The target is a probable molybdenum cofactor guanylyltransferase from Eubacteriales, and the binder is a 121-residue nanobody.

Target sequence: MAVDIKNTGIIILAGGKSSRMGKNKAFLALGELTLVEHIIKMGKGAGINEMILVTNEVKNYEFLDVKVVEDYYPGMGPLAGIHSGLIHSKYLNNFVIPCDMPFVTTDIINKLLLDQSDCQVVVPMMDGKYQPLTAIYTRDCIPFIEQLLKENISKVIKLYDLVKTCYVELKDDASFFNINTPNDYLLAKRYIKEDSRDE

Starting nanobody: EVQLVESGGGLVQAGGSLRLSCAASGRTSDIFIVGWFRQAPGKERTFVARILWENGSAYYADSVKGRFTISRDNAKNTVYLQMNSLKPEDTAIYYCAALVQGGSGSPKIYWGQGTQVTVSS

Folding the sequences together gives this model.
């Protein structure tokens, strides 16, 4: 592989309002861990030592054993979160993920890293749709992200017009499952319960 | 508004045990997580252990795994930290903390006043 997963950071986007759930999704229990703790466990299991959680509620995340940082451009959505995470990461390549994807696997990261050559973004495509919040961003993106944010442009895919972006076709499966609604949460609870019984 | 009161600290010889208690009162129905942090003299407060309110699942810092056990009284709003095989480096003020979130509001952490644990060599 051209890039070792152990030399890759993880940037966890957390702390946005979760009005559809009525609660902050990061701290929802799923089995023995909260949603965000599942992601941290995955990263540690892969040998990733640089994990950064981005939120504007830094004091409220002290229960987590990761670096927690806030946005330099508050109120500007996920692009501002990616920006802050990249600034604080010591690695060129960083896997960005929202806190509501507890079933993510290292296989996704490895697939994106496998085709990383000279790209500043490596983004999955699933059923013709970009997955910009489950993708690899390099620190080389920082000045271009700052350009967008200073122009009040917060849409992540606008970055792709400014940097070399590689697209990787991936199959939609359980690892990409997002918990957006109470019904999603019930399904996730059933899934993890059935998975543990199959062992 | 959640109030937390710690108890059970004290002086103990290395290798000994202590049990800390954290009694929660007030709006305890909105608690998500209760846990323990510690602050050694001249150092920043660090995570020790937490328990999920919904299902009682525990999580520990690496430095205390296998020695400390966090638990909850199922009939009370009280969390315990059983500390075994204590070492001088466990000497600190131990703080109970609760992560609380009601409705669509932002989560907040409420802190206890702390209880001193001193482990003599």
């Amino acid at each position: 592989m051209a890039v070792d997963i152990k030399n890759t950071g993880i940037i966890i986007l957390a702390g946005g309002k979760s009005s559809r759930m009525g609660k902050n999704k990061a701290f929802l229990a799923l089995g023995e861990l909260t949603l965000v703790e599942h992601i941290i466990k995955m990263g540690k299991g892969a040998g990733i030592n640089e994990m950064i959680l981005v939120t504007n509620e830094v004091k409220n995340y002290e229960f987590l054993d990761v670096k927690v940082v806030e946005d330099y451009y508050p109120g500007m959505g996920p692009l501002a979160g990616i920006h802050s995470g990249l600034i604080h990461s010591k690695y060129l390549n960083n896997f960005v993920i929202p806190c509501d994807m507890p079933f993510v696997t290292t296989d996704i990261i490895n697939k994106l890293l496998l085709d990383q050559s000279d790209c500043q973004v490596v983004v999955p495509m699933m059923d013709g749709k970009y997955q910009p919040l489950t993708a690899i961003y390099t620190r080389d993106c920082i000045p271009f992200i700052e350009q967008l944010l200073k122009e009040n442009i917060s849409k992540v895919i606008k970055l792709y017009d400014l940097v070399k972006t590689c697209y990787v076709e991936l199959k939609d499966d359980a690892s990409f499952f997002n918990i957006n609604t109470p019904n999603d949460y019930l399904l996730a609870k059933r899934y993890i319960k059935e998975d543990s019984r199959d062992e | 508004e959640v109030q937390l009161v710690e108890s059970g600290g004290g002086l103990v010889q290395a290798g000994g045990s202590l049990r800390l208690s954290c009694a929660a009162s007030g709006r305890t129905s909105d608690i998500f997580i209760v846990g323990w942090f510690r602050q050694a003299p001249g150092k920043e407060r660090t995570f020790v252990a937490r328990i999920l309110w919904e299902n009682g699942s525990a999580y520990y810092a690496d430095s205390v795994k296998g020695r400390f056990t966090i638990s909850r009284d199922n009939a009370k709003n009280t969390v315990y930290l059983q500390m075994n095989s204590l070492k001088p480096e466990d000497t600190a003020i131990y703080y109970c903390a609760a992560l609380v979130q009601g409705g669509s509001g932002s989560p907040k952490i409420y802190w206890g006043q702390g209880t001193q644990v001193t482990v003599s060599s």

The site spans target loop residues from Gly22 to Thr34 and from Tyr61 to Phe63, with helices contributing Glu37, Lys59, Asn60, Tyr185 and Lys189. Numbering is sequential along each chain and follows no antibody scheme. Every structure and effect on binding described here is computed, not measured. Each variant is compared with its parent, the best design so far.

## Variant 1: V34A

Does V34A make the nanobody a weaker binder? No, it is predicted to be a much stronger one, and it becomes the parent.

This CDR1 position only grazes target Phe63 with either side chain. Elsewhere, binder Phe32, Glu54 and Ala97 gain contacts with target Asn24, Ala29 and Phe63, respectively, while binder Tyr59 leaves target Leu33. The smaller residue may let its neighbours settle closer to the target.

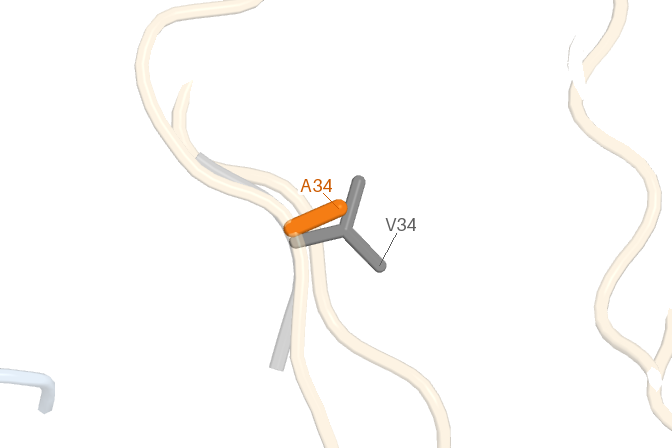
V34A, with the old side chain gray and the new one orange; target residues, blue in close-ups, are too distant to appear here. Throughout, dashed lines are the polar contacts of just the one model drawn; the text counts only contacts that most of the models share.

## Variant 2: P107I

Is binding preserved, improved or reduced following P107I? Improved, by prediction, and the edit is carried forward.

In CDR3, Pro107 rests against target Asn24, Phe27 and Tyr61 and makes a backbone hydrogen bond to Asn60. Isoleucine keeps all this and also packs against Asn60, suggesting that its branched nonpolar side chain fills the space better.

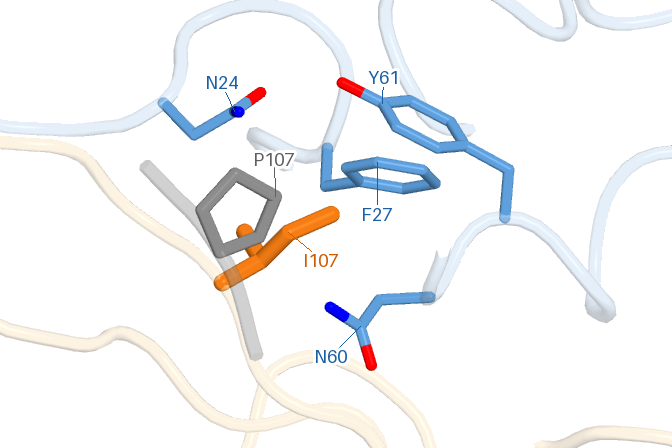
P107I beside target Asn24, Phe27, Asn60 and Tyr61.

## Variant 3: I109Q

Which direction does binding move with I109Q? Sharply downward in the model, so the parent stays.

Ile109 in CDR3 lies against target Asn60, Glu62 and Phe63, with a backbone hydrogen bond to Asn60. Glutamine retains only the Phe63 contact. In this parent it seems to seat poorly, and a salt bridge gained between binder Arg45 and target Glu62 does not compensate.

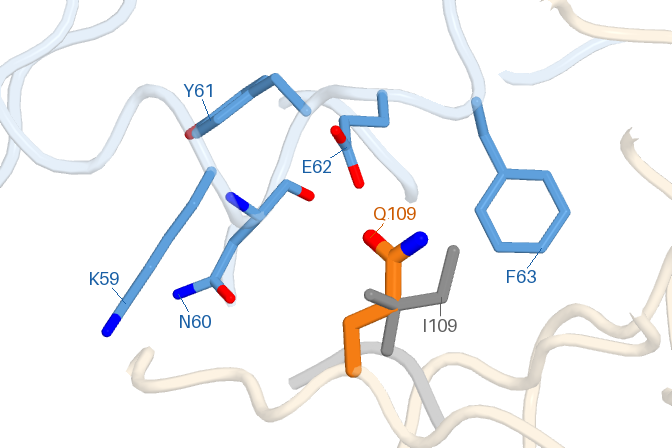
I109Q with target residues Lys59 through Phe63.

## Variant 4: G35L+S57Y+I107E

Is G35L+S57Y+I107E bad news for binding? Yes, predicted binding suffers, and the edits are dropped.

Leu35 in CDR1 presses closer to target Phe63, and Tyr57 in CDR2 adds target Gly31. Glu107 hydrogen-bonds to target Asn24 and Asn60 but loses Tyr61, while binder Gln101 loses its bond to the Asn24 backbone. A charge beside target Phe27 may be costly, though the three effects cannot be separated here.

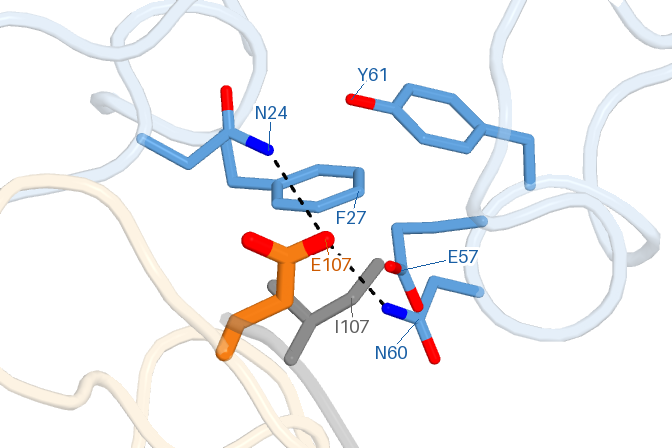
I107E among target Asn24, Phe27, Glu57, Asn60 and Tyr61.

## Variant 5: S104D

Is S104D a gain or a loss for binding? Seemingly a loss, as computed, and the parent stands.

Neither residue at this CDR3 position keeps a contact with the target, so no direct interaction explains the result. Binder Leu52, Glu54 and Ile109 lose their respective contacts with target Leu33, Ala29 and Glu62, which may reflect a shift in how the nanobody sits.

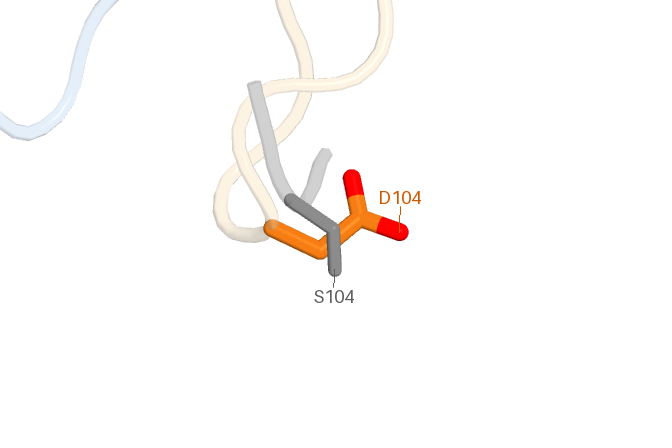
S104D, with no target residue near enough to draw.

## Variant 6: R50Y

Suppose R50Y is introduced: what happens to binding? It is predicted to decrease greatly, and the edit is discarded.

Arg50 in CDR2 forms a salt bridge with target Glu37, hydrogen-bonds to the Glu32 backbone and leans on Phe63. The tyrosine variant cannot be placed reliably on the target. A neutral ring cannot replace that salt bridge, which is a likely part of the explanation.

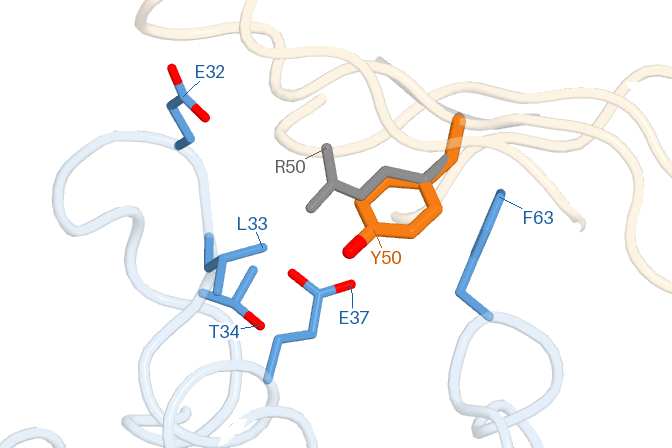
R50Y laid onto the parent's pose, with target Glu32, Leu33, Thr34, Glu37 and Phe63.

## Variant 7: L52A+Q101N+I107L

Does L52A+Q101N+I107L make a weaker binder? Yes, far weaker by prediction, so none of the edits is kept.

In CDR2, Ala52 gives up target Leu33 and only brushes Ala29. In CDR3, Asn101 bonds to the backbone of target Gly22 instead of Asn24, while Leu107 keeps isoleucine's contacts and adds a backbone bond to Glu57. Binder Ile109 also loses hold of target Asn60. Both thinner CDR2 packing and a shifted CDR3 could contribute.

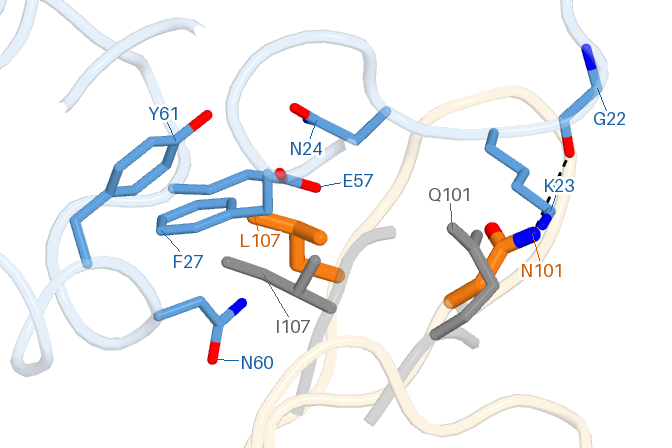
I107L and Q101N with target Gly22, Lys23, Asn24, Phe27, Glu57, Asn60 and Tyr61.

## Variant 8: Y59D+L99Y+G105P

Is binding preserved, improved or reduced following Y59D+L99Y+G105P? Greatly reduced in the model, leaving the parent in place.

Asp59 in CDR2 brings a negative charge near target Glu37, and binder Asp62 ends up near target Asp65. In CDR3, Tyr99 loses leucine's contact with target Phe27, while Pro105 reaches Lys17. Binder Ile33 loses Phe27 too. Repulsion and poorer nonpolar packing are both plausible causes, but no single edit can be blamed.

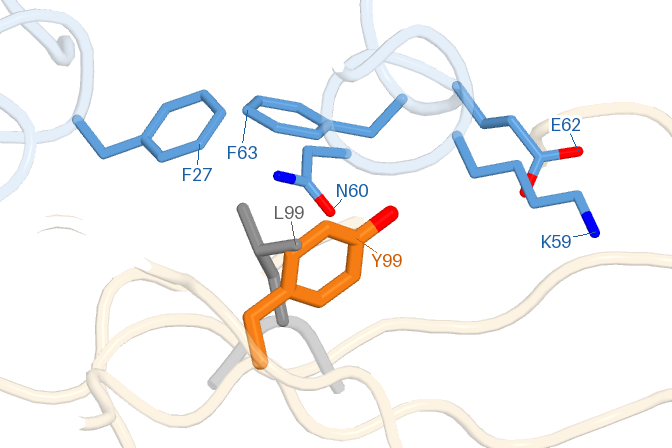
L99Y near target Phe27, Lys59, Asn60, Glu62 and Phe63.

## Variant 9: Q101M

Which way does binding move with Q101M? Steeply downward, as computed, and the edit is set aside.

Gln101 lies against target Lys23 and hydrogen-bonds to the Asn24 backbone. Methionine lacks the amide for that bond and finds no lasting contact. Binder Leu52, Glu54 and Leu99 also lose contacts, suggesting that this parent relies on the bond as an anchor.

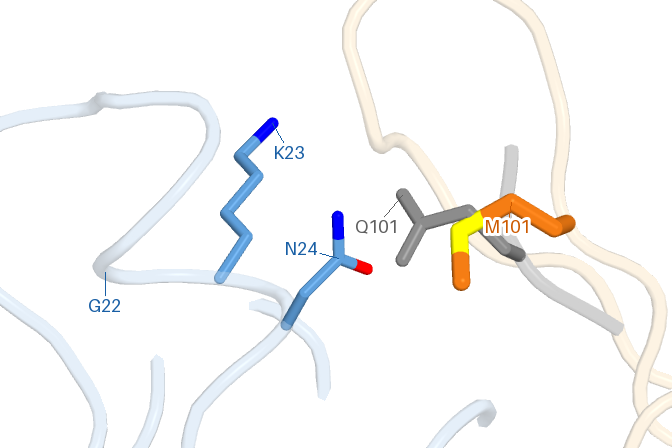
Q101M beside target Gly22, Lys23 and Asn24.

## Variant 10: S57Y

Is S57Y bad news for binding? No, the prediction is about neutral, and the parent is retained.

Tyrosine keeps serine's contact with target Glu32 and adds Gly31, to no evident benefit. Its harmlessness alone suggests that the loss in variant 4 involves G35L, I107E or the combination.

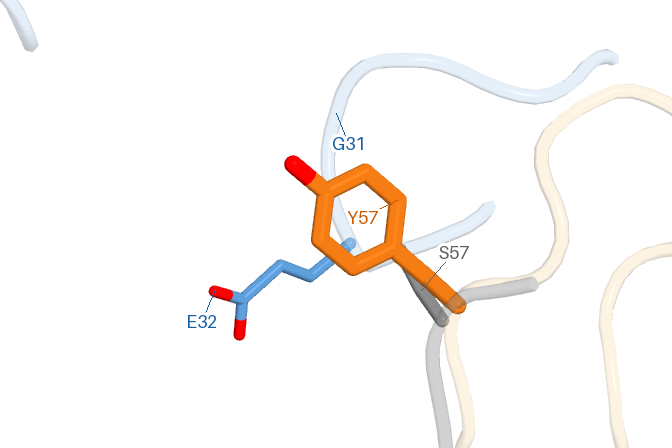
S57Y next to target Gly31 and Glu32.

## Variant 11: I109M

Would I109M count as a gain or a loss? Seemingly neither: predicted binding is a wash, and the parent stays.

Methionine reproduces isoleucine's contacts with target Asn60, Glu62 and Phe63, including the backbone bond to Asn60. Another nonpolar side chain of similar size appears to serve equally well.

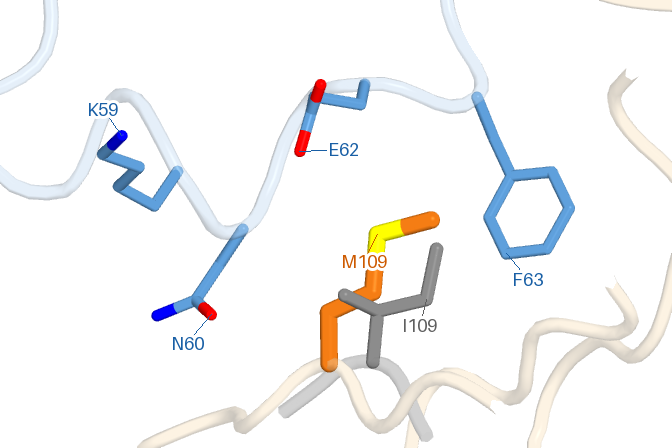
I109M with target Lys59, Asn60, Glu62 and Phe63.

## Variant 12: L52I+L99V+I109Q

If L52I+L99V+I109Q is introduced, what happens to binding? It is predicted to increase, and this variant becomes the parent.

Ile52 touches target Ala29 and Thr34 as well as Leu33. The smaller Val99 releases target Asn60 but keeps Phe27 and Phe63. Unlike in variant 3, Gln109 holds on to target Asn60 and adds a hydrogen bond to the Glu62 backbone. Valine may leave room for glutamine to seat, although the credit belongs to the three edits together.

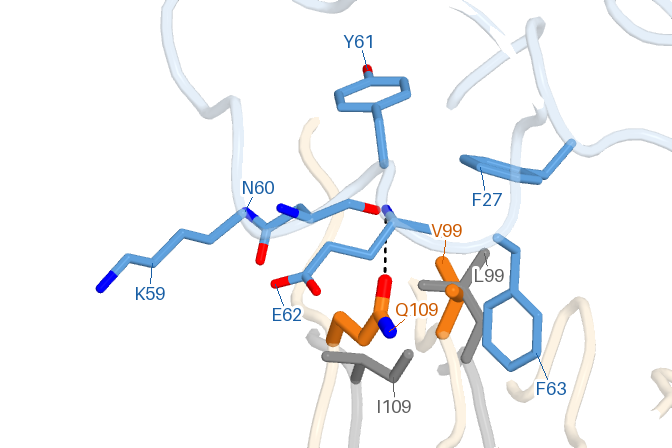
I109Q and L99V with target Phe27 and Lys59 through Phe63.

## Variant 13: I52F

Does I52F weaken the binder? Yes, it is predicted to be much weaker, so Ile52 remains.

Isoleucine fits against target Ala29, Leu33 and Thr34, whereas phenylalanine yields no trustworthy arrangement of the complex. The rigid ring is probably too bulky for this spot.

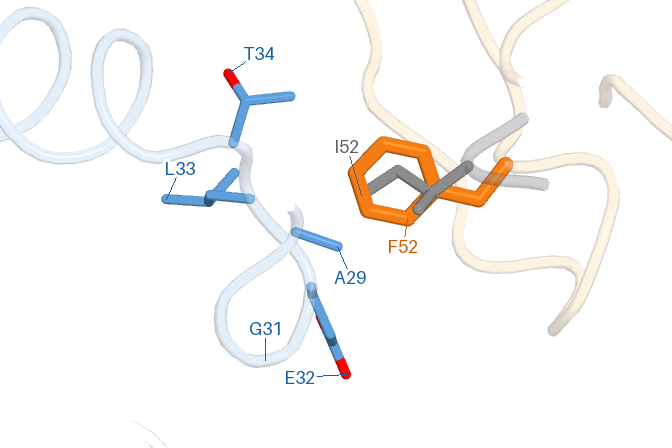
I52F near target Ala29 and Gly31 through Thr34.

## Variant 14: Q101D

Is binding preserved, improved or reduced following Q101D? Roughly preserved in the model, and the parent is unchanged.

Aspartate only skims target Gly22, Lys23 and Asn24, losing glutamine's hydrogen bond. However, the backbone of binder Gly105 now bonds to Asn24, which may stand in for it.

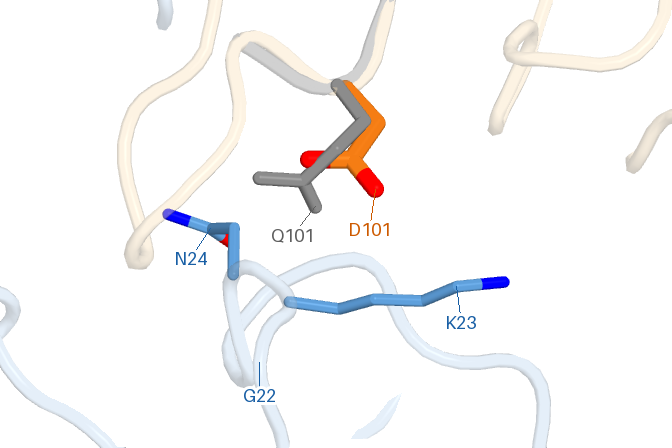
Q101D alongside target Gly22, Lys23 and Asn24.

## Variant 15: G35S+V99S+G105P

Which direction does binding take with G35S+V99S+G105P? Far downward, by prediction, and all three edits are dropped.

In the parent, Val99 covers target Phe27 and Phe63, Gly35 sits near Phe63, and Gly105 skirts Gly22 through Asn24. The variant has no dependable placement, so its contacts are unknown. Losing valine's nonpolar surface or stiffening CDR3 with proline could each matter, as could Ser35.

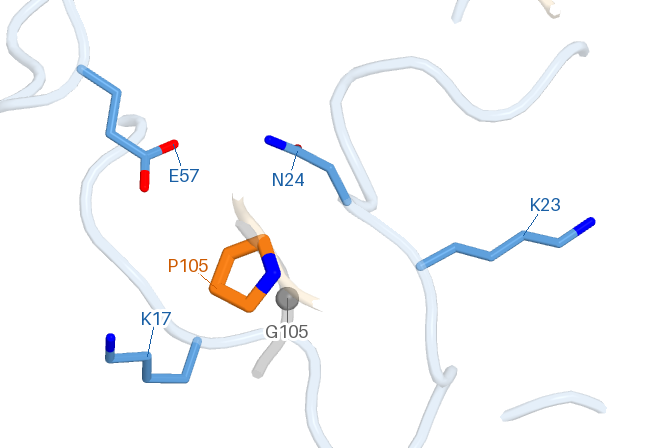
G105P with target Lys17, Lys23, Asn24 and Glu57.

## Variant 16: Q101M

Is Q101M bad news in the present parent? No, predicted binding is about the same, and Gln101 stays.

As in variant 9, methionine loses glutamine's contacts with target Lys23 and Asn24. This time binder Gly105 forms a backbone-to-backbone hydrogen bond with Asn24. That substitute link may explain why one edit fares so differently in two parents.

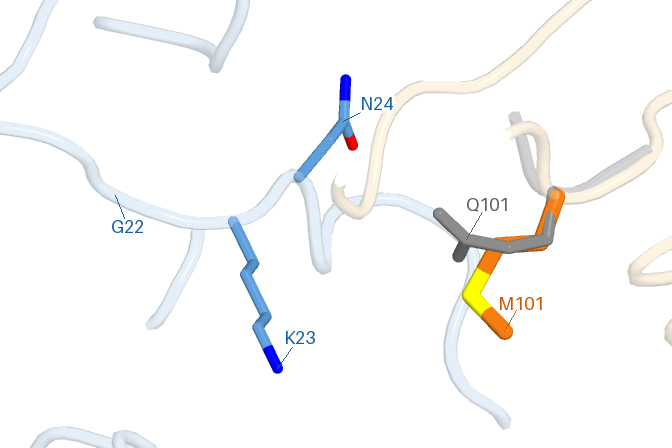
Q101M with target Gly22, Lys23 and Asn24.

## Variant 17: A34Y

What happens to binding if A34Y is introduced? It decreases greatly in the model, and Ala34 is kept.

Tyrosine, like alanine, scarcely reaches target Phe63. Binder Phe32, Glu54 and Ile107 lose their respective contacts with target Asn24, Ala29 and Tyr61. The first two are contacts gained with V34A, supporting the inference that bulk here disturbs the surrounding fit.

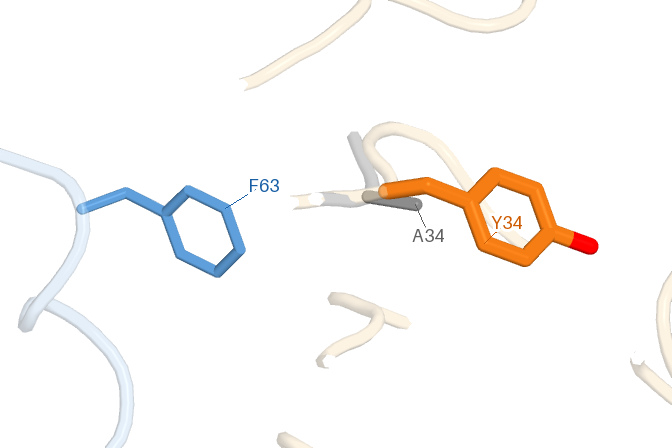
A34Y near target Phe63.

## Which design comes out best?

Variant 12 does. It carries V34A+L52I+L99V+P107I+I109Q and is predicted to bind far better than the starting nanobody.

Final sequence: EVQLVESGGGLVQAGGSLRLSCAASGRTSDIFIAGWFRQAPGKERTFVARIIWENGSAYYADSVKGRFTISRDNAKNTVYLQMNSLKPEDTAIYYCAAVVQGGSGSIKQYWGQGTQVTVSS

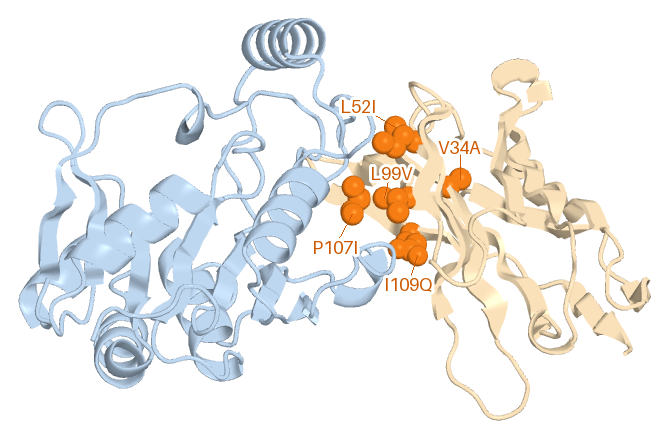
The final complex, with the target pale blue, the binder pale orange and side chains that differ from the start as orange spheres.

## What does this target want from a binder?

The predictions favor nonpolar cover for target Phe27 and Phe63, supplied by binder Phe32, Ile33, Phe37, Phe47, Ala97, Val99 and Ile107. They also favor a small residue at binder position 34, a medium aliphatic one at 52, and arginine at 50 to pair with target Glu37. Binder Arg45 and Glu54 add salt bridges to target Glu62 and Lys189, though no variant tests them.

In CDR3, the predictions favor keeping hydrogen bonds to target Asn24 and Asn60. Binder position 109 accepts isoleucine or methionine, and glutamine in the company of Ile52 and Val99. Position 101 appears to need glutamine unless the Gly105 backbone takes over the link to Asn24.

The edits to avoid, as modelled, are aromatic rings at binder positions 34, 50 and 52, and aspartate at 104. Acidic residues at 59 or 107, tyrosine or serine at 99, and proline at 105 are also suspect, although the evidence against them comes only from combined edits.